# A minibinder for the anaerobic ribonucleoside-triphosphate reductase-activating protein

The target is a bacterial anaerobic ribonucleoside-triphosphate reductase-activating protein.

Target sequence: MHWLNMASRLPCTEAEGPGRRAALWVQGCNKRCRGCCNPAYLQLAERELISASSVLDWLENAHHVHDLEGVTFLGGEPMLQAQGLAVVAQGAQLLGLSVMVFSGYTKAELEVLQLPGSVQLLQYTDVLVDGPYDANLPEHSRRWAGSTNQQFHYLTARYDDRIEIDGEVERVLEVRLRTDGSIFINGWPEKVLR

Starting binder: RIIVLKLPAKKIRKLTLKSIKDLVLRIVFGDDDDDDVDIEVRIKRKKKDDDDDDSVLILEIYGGGKKTIVIIKNSDDDDDDDDVFFKRL

This is the structural model for those sequences.
């Protein structure tokens, strides 16, 4: 049994990769990148402990309800929880869902470090977007990249680099206003309006 | 339902998340003012280099079982059209 520490999750978003996707933001990051987009997710603190099998059941239901294209792993740092995410990624592939991962580690760093579960997670990943966010290197053309130092790695034939620029919509921001007064925002807030 | 806003480029550049939030809340809570409803807004920026497409932003608003689409278009053709988006409110 593998456990995951979730900062947040959405059953369906259009802002975190191609098509309608479920999105998982994991809690915790051991990198201290300047200008991080998700500073609340950096703490190595317990938020929502949930088993990988329970996440997969939730993902299957989200797919049933929303007819998803895939799932995206974000957060703090997904590679710190790669054992549990590999279970979710494997199940997602069996459901026909693509897997996209954002990591502050570069692919070269991951190959050297061999963090627990990272090789297995990448085995079930279609697209890896790697590299730390750098606010001094703003991205102006590619979808879903925050800074120009980040690279897309197409680990399967499911996608190619056309997803970075194709389509009529270049930026998406999603805002959810909930009845308890909380607000959840995901996507690219400053670049949607500018 | 669908609402079309024609705004000059200067006004489009002045849109903020606050002004969009205020518009969304007015659209959703106008008649019922029901705070028990979750609201989802998807804000999409259209690609500029399309030829004759003058659409700039699309707002997809979901709340209370209703879907409202607001299309914001650039009106730099100097047409004397007014901003009539509030007719549906």
């Amino acid at each position: 049994m593998h456990w995951l520490n979730m900062a947040s999750r959405l059953p369906c978003t259009e802002a975190e990769g191609p098509g309608r996707r479920a999105a998982l933001w994991v809690q915790g990051c051991n990198k201290r990148c300047r200008g991080c987009c998700n500073p609340a997710y950096l703490q190595l603190a317990e938020r929502e402990l949930i088993s990988a099998s329970s996440v997969l059941d939730w993902l299957e239901n989200a797919h049933h309800v929303h007819d998803l294209e895939g799932v995206t792993f974000l957060g703090g740092e997904p590679m710190l929880q790669a054992q549990g995410l590999a279970v979710v990624a494997q199940g997602a592939q069996l459901l026909g869902l693509s897997v996209m991962v954002f990591s502050g580690y570069t692919k070269a760093e991951l190959e050297v470090l061999q963090l627990p579960g990272s090789v297995q997670l990448l085995q079930y990943t279609d697209v890896l977007v790697d590299g730390p966010y750098d606010a001094n290197l703003p991205e102006h053309s590619r979808r879903w990249a925050g800074s120009t130092n980040q690279q897309f790695h197409y680990l399967t034939a499911r996608y190619d680099d056309r997803i970075e620029i194709d389509g009529e919509v270049e930026r998406v921001l999603e805002v959810r206003l909930r009845t308890d007064g909380s607000i959840f925002i995901n996507g690219w807030p400053e670049k949607v309006l500018r | 339902r669908i609402i079309v806003l024609k705004l000059p480029a200067k006004k489009i550049r002045k849109l903020t998340l606050k002004s969009i939030k205020d518009l969304v809340l007015r659209i959703v809570f106008g008649d019922d003012d029901d705070d028990d409803v979750d609201i989802e807004v998807r804000i999409k920026r259209k690609k500029k280099d399309d030829d004759d497409d003058d659409s700039v932003l699309i707002l997809e608003i979901y709340g209370g079982g209703k879907k409202t689409i607001v299309i914001i278009k650039n009106s730099d053709d100097d047409d004397d059209d007014d901003d009539v988006f509030f007719k549906r409110l």

All structures and effects described here come from computation, and none has been measured by experiment.

## The binder's second strand and its flanking loops

What would you expect R42H with K47E to do to binding strength? Probably nothing, by prediction. On the binder's second strand, Arg42 forms salt bridges with the target's Glu14 and Glu174, whereas histidine only rests against Glu174. In the following loop, Lys47 hydrogen-bonds to the backbone of the target's Ile165 and Glu168, and glutamate loses both bonds. These losses seem affordable, but the starting design remains the running best.

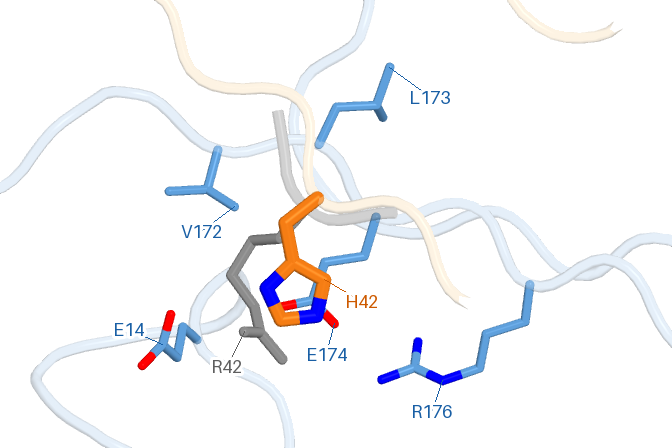
R42H near the target's Glu14, Glu174 and Arg176, with the old side chain gray, the new one orange and target residues blue. The close-ups each come from a single predicted structure, whose polar contacts are dashed; the text counts only contacts that most of the models share.

Do E40D and K47F loosen the binder's hold? No, the predicted hold is about the same, and neither is kept. Shortening the binder's Glu40 moves its salt bridge from the target's Arg176 to Arg178 and ends a close approach to the like-charged Glu174. Phe47 trades lysine's contacts for a backbone bond to the target's Val169 and packing against Val169 and Arg171.

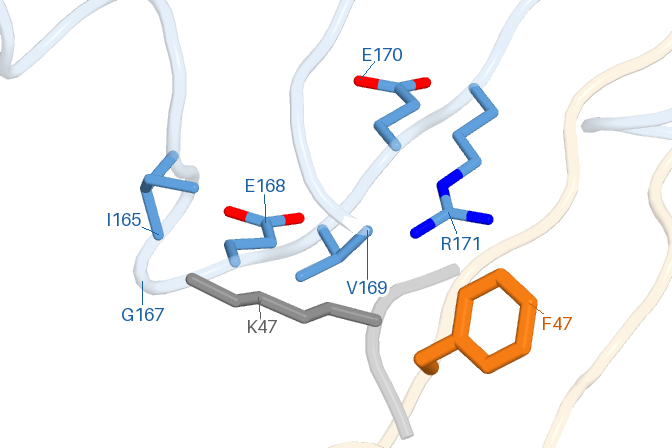
K47F beside the target's Glu168, Val169 and Arg171.

Does I39L with I43F compromise recognition of the target? Yes, predicted recognition suffers, so the pair is dropped. The binder's Leu39 meets the target's Leu177 just as isoleucine does. The binder's Ile43 nestles against the target's Leu173 and Val192, but phenylalanine loses Val192, and the binder's Leu17 parts from the target's Leu193. A flat ring may fit this hydrophobic patch less well than a branched chain.

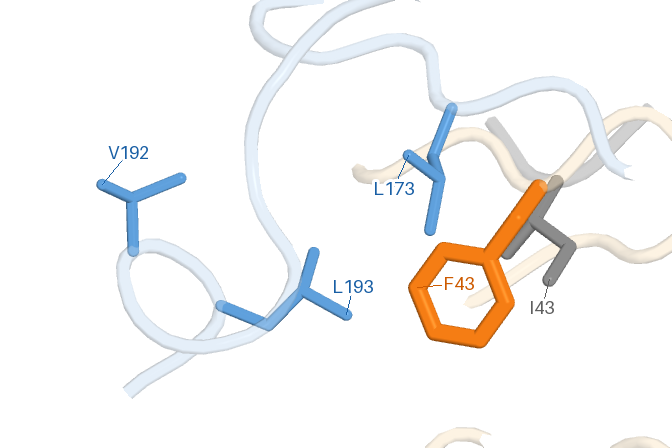
I43F with the target's Leu173, Val192 and Leu193.

Are E40D and K46R likely to make the binder stickier? Yes, it is predicted to be stickier, and this mutant becomes the running best. The binder's Asp40 again leaves the target's Arg176 and Glu174 for Arg178, which also gains a salt bridge to the binder's Asp38 and a hydrogen bond to its Ile39 backbone. Arg46, like the lysine it replaces, only grazes the target's Glu168 and Glu170. Better charge pairing may help, but E40D brings no gain alongside K47F, so it cannot take sole credit.

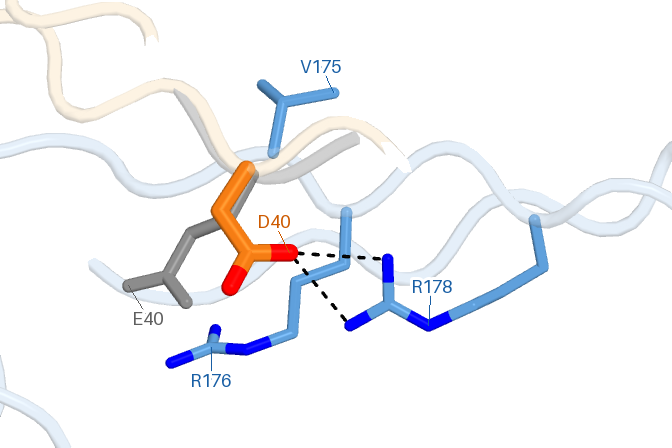
E40D near the target's Arg176 and Arg178.

What might D38Y with K47W do to binding? It is predicted to weaken it greatly, and both are discarded. The binder's Asp38, in the loop before the strand, pairs with the target's Arg178 and hydrogen-bonds to the Thr179 backbone, while Lys47 secures the opposite end. Bulky rings at both ends may disturb these anchors, but the mutant has no reliable modelled placement from which to read new contacts.

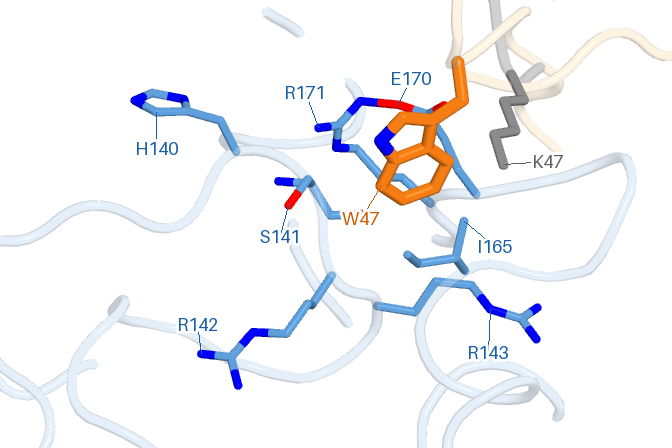
K47W laid onto the earlier design's pose, near the target's Arg142, Ile165 and Arg171.

## The second strand and the second helix

Do K21V and V41I reduce the binder's grip? No, the predicted grip becomes firmer, making this the running best, with E40D and K46R carried along. The binder's Val41 holds the target's Val175 through the backbone alone, and isoleucine, one carbon larger, adds packing against it. On the binder's second helix, Lys21 brushes the target's Leu177 and Ile183, and valine brushes Leu177 without bringing a charge to that nonpolar surface. The binder's Lys44 and Arg45 also gain salt bridges to the target's Glu14 and Glu170, respectively. Either mutation could be responsible.

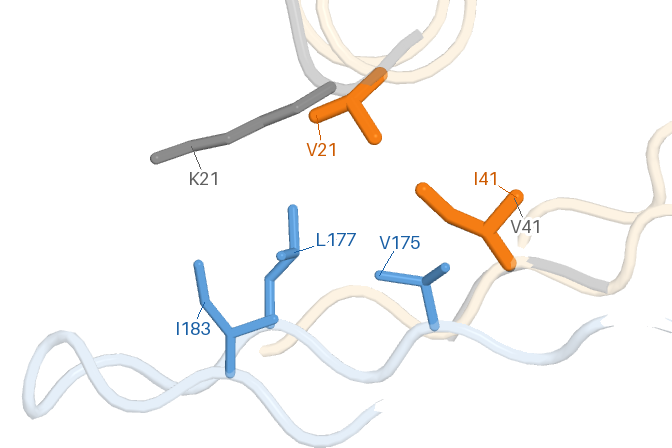
V41I and K21V with the target's Val175, Leu177 and Ile183.

Is recognition impaired by V21Y with R45L? Yes, the prediction is poorer, and neither stays. The binder's Tyr21 presses on the target's Leu177, which valine only skims. Leu45 keeps the backbone bonds to the target's Glu170 and Arg171, but exchanges arginine's Glu170 salt bridge and Val192 contact for packing on Arg171. The binder's Ile41 also stops packing against the target's Val175. Which change matters most is unclear.

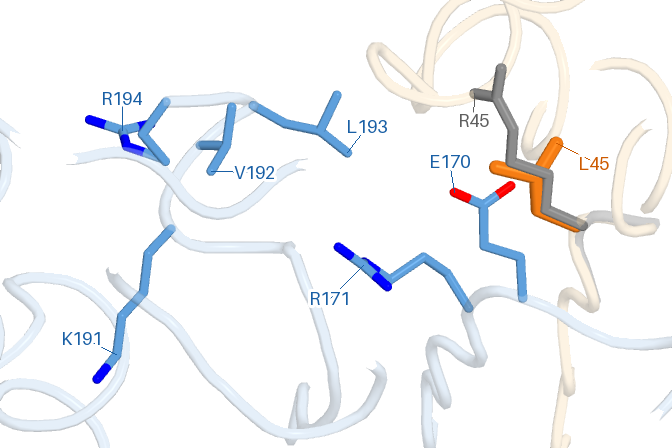
R45L among the target's Glu170, Arg171 and Val192.

Would D38W and K44L make the binder cling more tightly? No, it is expected to cling far less well, and the pair is rejected. The binder's Trp38 still lies against the target's Arg178 but lacks aspartate's salt bridge and its bond to Thr179. Leu44 adds contact with the target's Val172 while giving up lysine's bridge to Glu14. Extra hydrophobic surface seems a poor substitute for these two charge pairs.

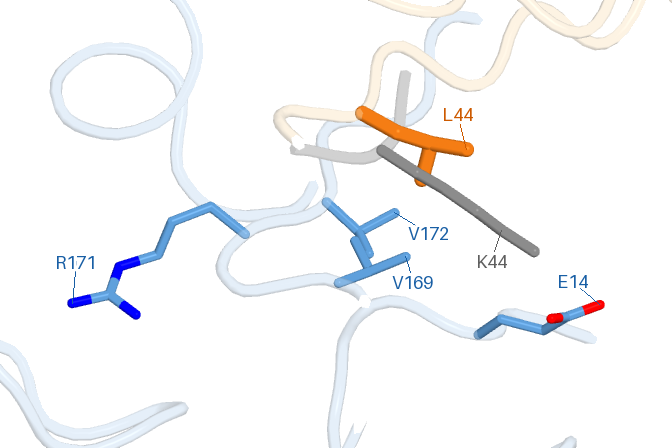
K44L near the target's Glu14, Val169 and Val172.

## The edges of the interface

How should K18M with F29Y affect binding strength? Hardly at all, according to the prediction, so the running best stands. Both positions lie on the binder's second helix and make no lasting contact with the target before or after. The binder's Arg45 swaps its bridge to the target's Glu170 for a hydrogen bond to the Leu193 backbone, at no evident cost.

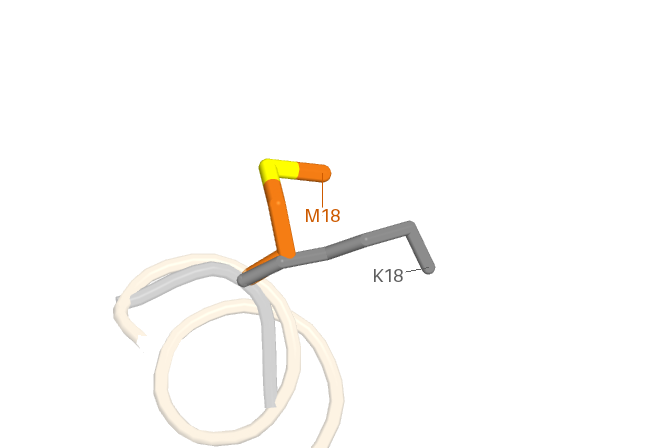
K18M, with no target residue close enough to be drawn.

Do V37D and D77N weaken the hold? No, the modelled hold is essentially unaffected, and they are left behind. Binder loop position 37 only skims the target's Thr179, as valine or aspartate, and loop position 77 stays clear of the target. Charge probably matters little where it has no partner.

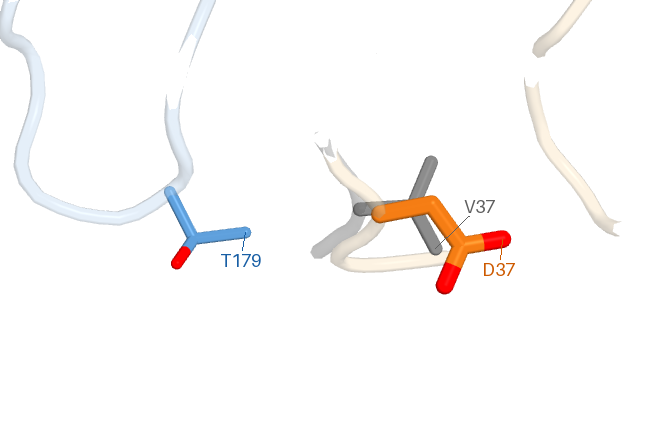
V37D beside the target's Thr179.

Does L15M with T68E harm recognition? No, predicted recognition is about level, and the running best is unchanged. The binder's loop residue Leu15 grazes the target's Leu193 and Arg194, and methionine grazes only Leu193. Position 68, on the binder's fourth strand, makes no steady contact either way. The binder's Leu17 gains packing on the target's Ile185 while Ile41 loses it on Val175, perhaps an even exchange.

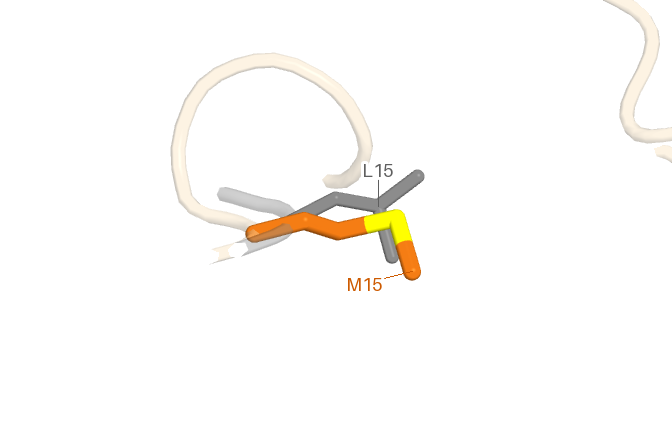
L15M, with no target residue near enough to show.

## The strand from position 42 onward, and its neighbours

Are R42K and I43F likely to add stickiness? No, the binder is predicted to be less sticky, and both are set aside. Its Lys42 retains the bridge to the target's Glu14 but loses the Glu174 bridge and the Val172 contact. Phe43 keeps the target's Leu173 and reaches Val175, yet again misses Val192. Since His42 is tolerated earlier without either bridge, the phenylalanine is the likelier cause.

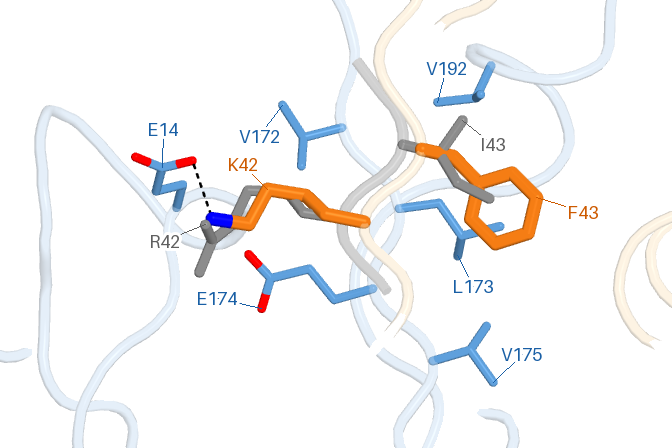
R42K and I43F with the target's Glu14, Leu173, Glu174, Val175 and Val192.

What do you expect of I43Q with K47S? Predicted binding is much weaker, so neither is adopted. The binder takes a different pose in which Gln43 and Ser47 have no steady contact with the target. Gone are Ile43's hold on the target's Leu173 and Val192 and Lys47's bonds to Ile165 and Glu168. A polar amide plausibly suits the hydrophobic patch poorly, though the serine may contribute.

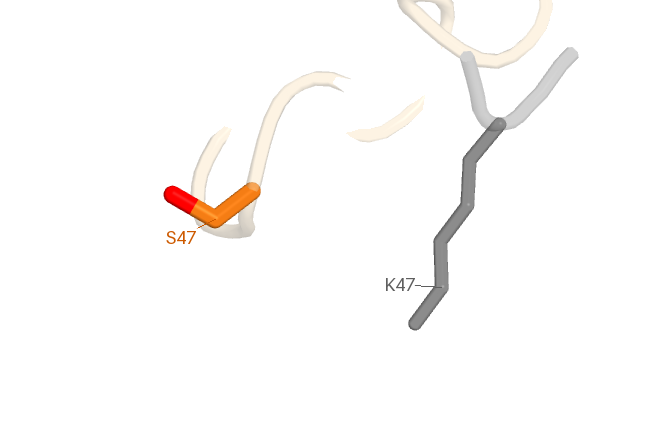
K47S, with the old binder laid onto the new pose and no target residue close enough to be drawn.

Do L15P and R45E loosen the grip? Yes, the computed grip is reduced, and the pair is dropped. The binder's Pro15, like leucine, only brushes the target around Leu193. Glu45 preserves the backbone bonds but loses the target's Val192 and puts a negative charge beside Glu170, arginine's former partner. Repulsion in this arrangement may be costly, as may proline's constraint on the loop.

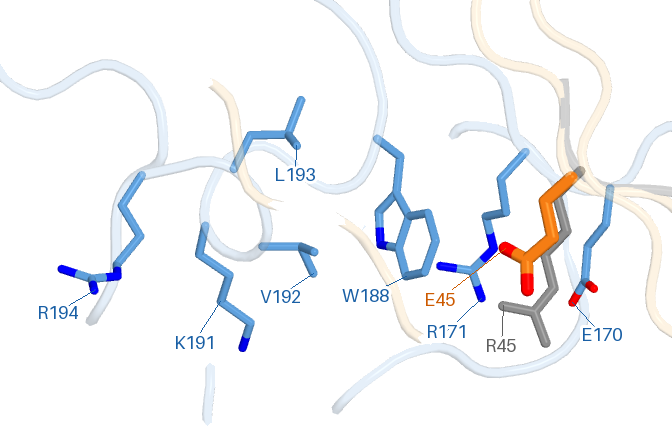
R45E near the target's Glu170, Arg171 and Val192.

Is recognition compromised by R45I with R46N? No, it is predicted to stay much the same, and the running best remains. The binder's Arg45 and Arg46 here bridge to the target's Glu170 and Glu168, and both bridges disappear. Ile45 keeps the backbone bonds and packs against the target's Arg171 and Leu193 instead of Val192, while Asn46 makes only glancing contacts. Neither bridge appears essential.

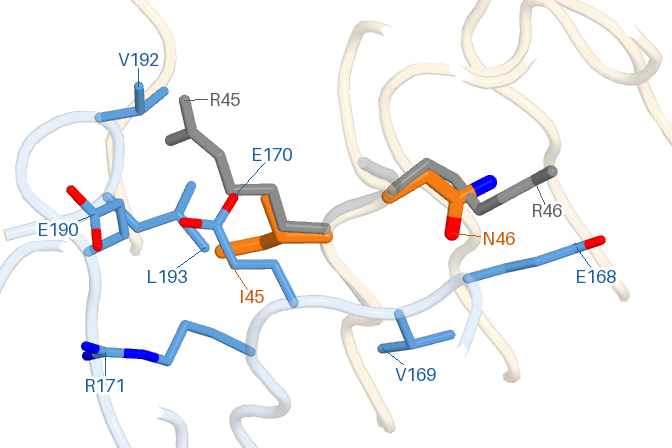
R45I and R46N with the target's Glu168, Glu170, Arg171 and Leu193.

Might I43A and L57W make the binder stickier? No, the prediction is far less sticky, and both are discarded. The binder's Ala43 keeps its backbone bond to the target's Leu173 but no longer packs against Leu173 or Val192. On the binder's third strand, Leu57 lightly touches the target's Val192 and Leu193, whereas tryptophan makes no steady contact, and the pose shifts. Alanine probably leaves the patch underfilled, although the large ring may share the blame.

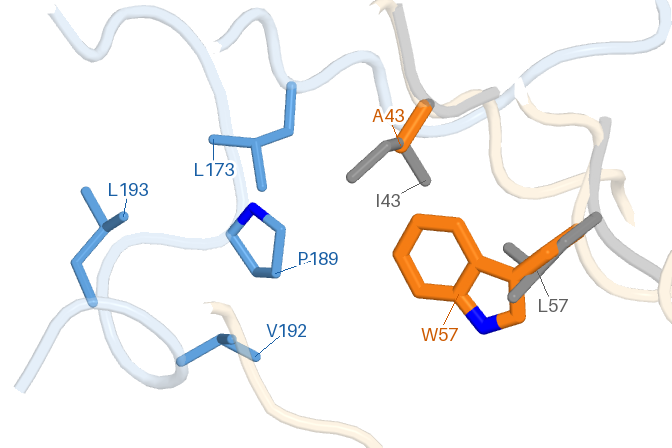
I43A and L57W with the target's Leu173, Val192 and Leu193.

What would R42H with R45E do to binding strength? Probably little, the prediction says, so the running best holds. The binder's His42 replaces two salt bridges with a hydrogen bond to the target's Glu14 and still rests on Glu174. This time Glu45 avoids the target's Glu170, lying against Arg171 and Glu190 and bonding to the Glu190 backbone. Its effect therefore seems to depend on its surroundings and the accompanying mutation.

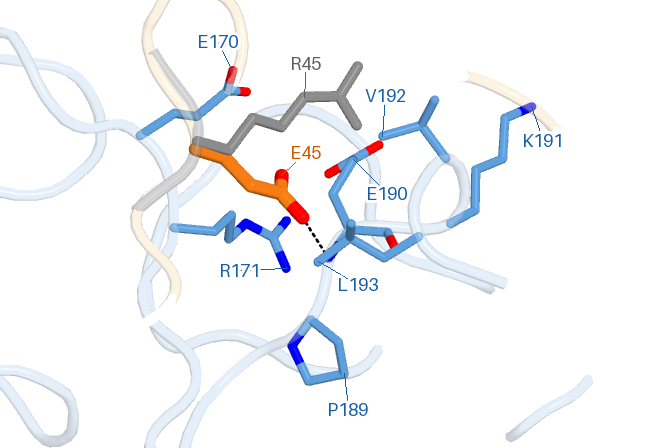
R45E near the target's Glu170, Arg171 and Glu190.

Do R42Y and D50A reduce the hold? No, the predicted hold barely changes, and neither is kept. The binder's Tyr42 packs against the target's Glu14 and Glu174 without salt bridges, but also escapes arginine's closeness to the like-charged Arg176, which may compensate. Binder loop position 50 has no steady target contact as either residue.

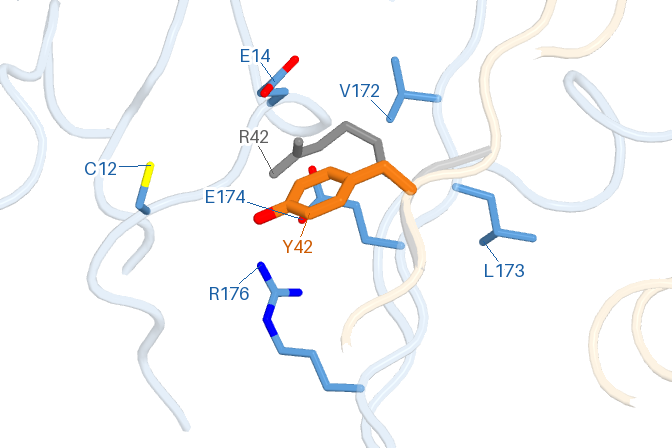
R42Y among the target's Glu14, Glu174 and Arg176.

## What the target wants from a binder

The overall best design carries K21V, E40D, V41I and K46R. It is predicted to bind far better than the start, with a confidently modelled interface.

Final binder: RIIVLKLPAKKIRKLTLKSIVDLVLRIVFGDDDDDDVDIDIRIKRRKKDDDDDDSVLILEIYGGGKKTIVIIKNSDDDDDDDDVFFKRL

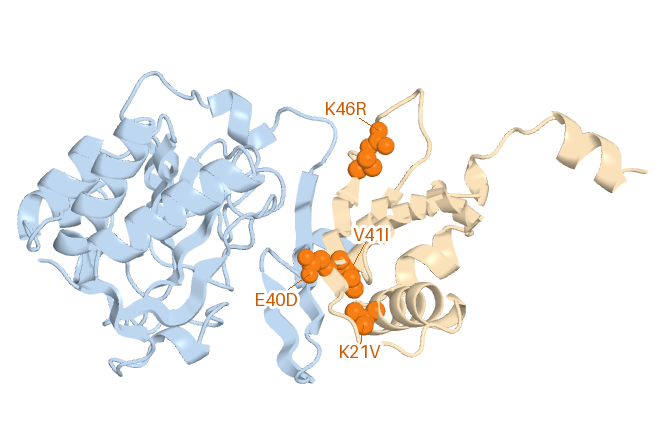
The whole final complex, with the target pale blue, the binder pale orange and side chains that differ from the start as orange spheres.

The predictions favor a binder strand that pairs with the target's strand from Glu170 to Leu177, through backbone bonds at binder positions 39, 41, 43 and 45. Branched hydrophobic side chains suit the first three, with Ile39 against the target's Leu177, Ile41 against Val175, and Ile43 against Leu173 and Val192. Binder position 43 looks most demanding, since every mutant with an aromatic, polar or small residue there fares worse, though always with a second mutation.

The predictions also favor aspartates at binder positions 38 and 40 for the target's Arg178, and Lys44 for its Glu14. The best design has positive side chains at 42 and 45 to 47 facing the target's glutamates, but each can be replaced in some combination without a predicted loss. Avoid bulky rings at binder position 38, and be wary of any change that leaves the target's Leu173 and Val192 poorly covered.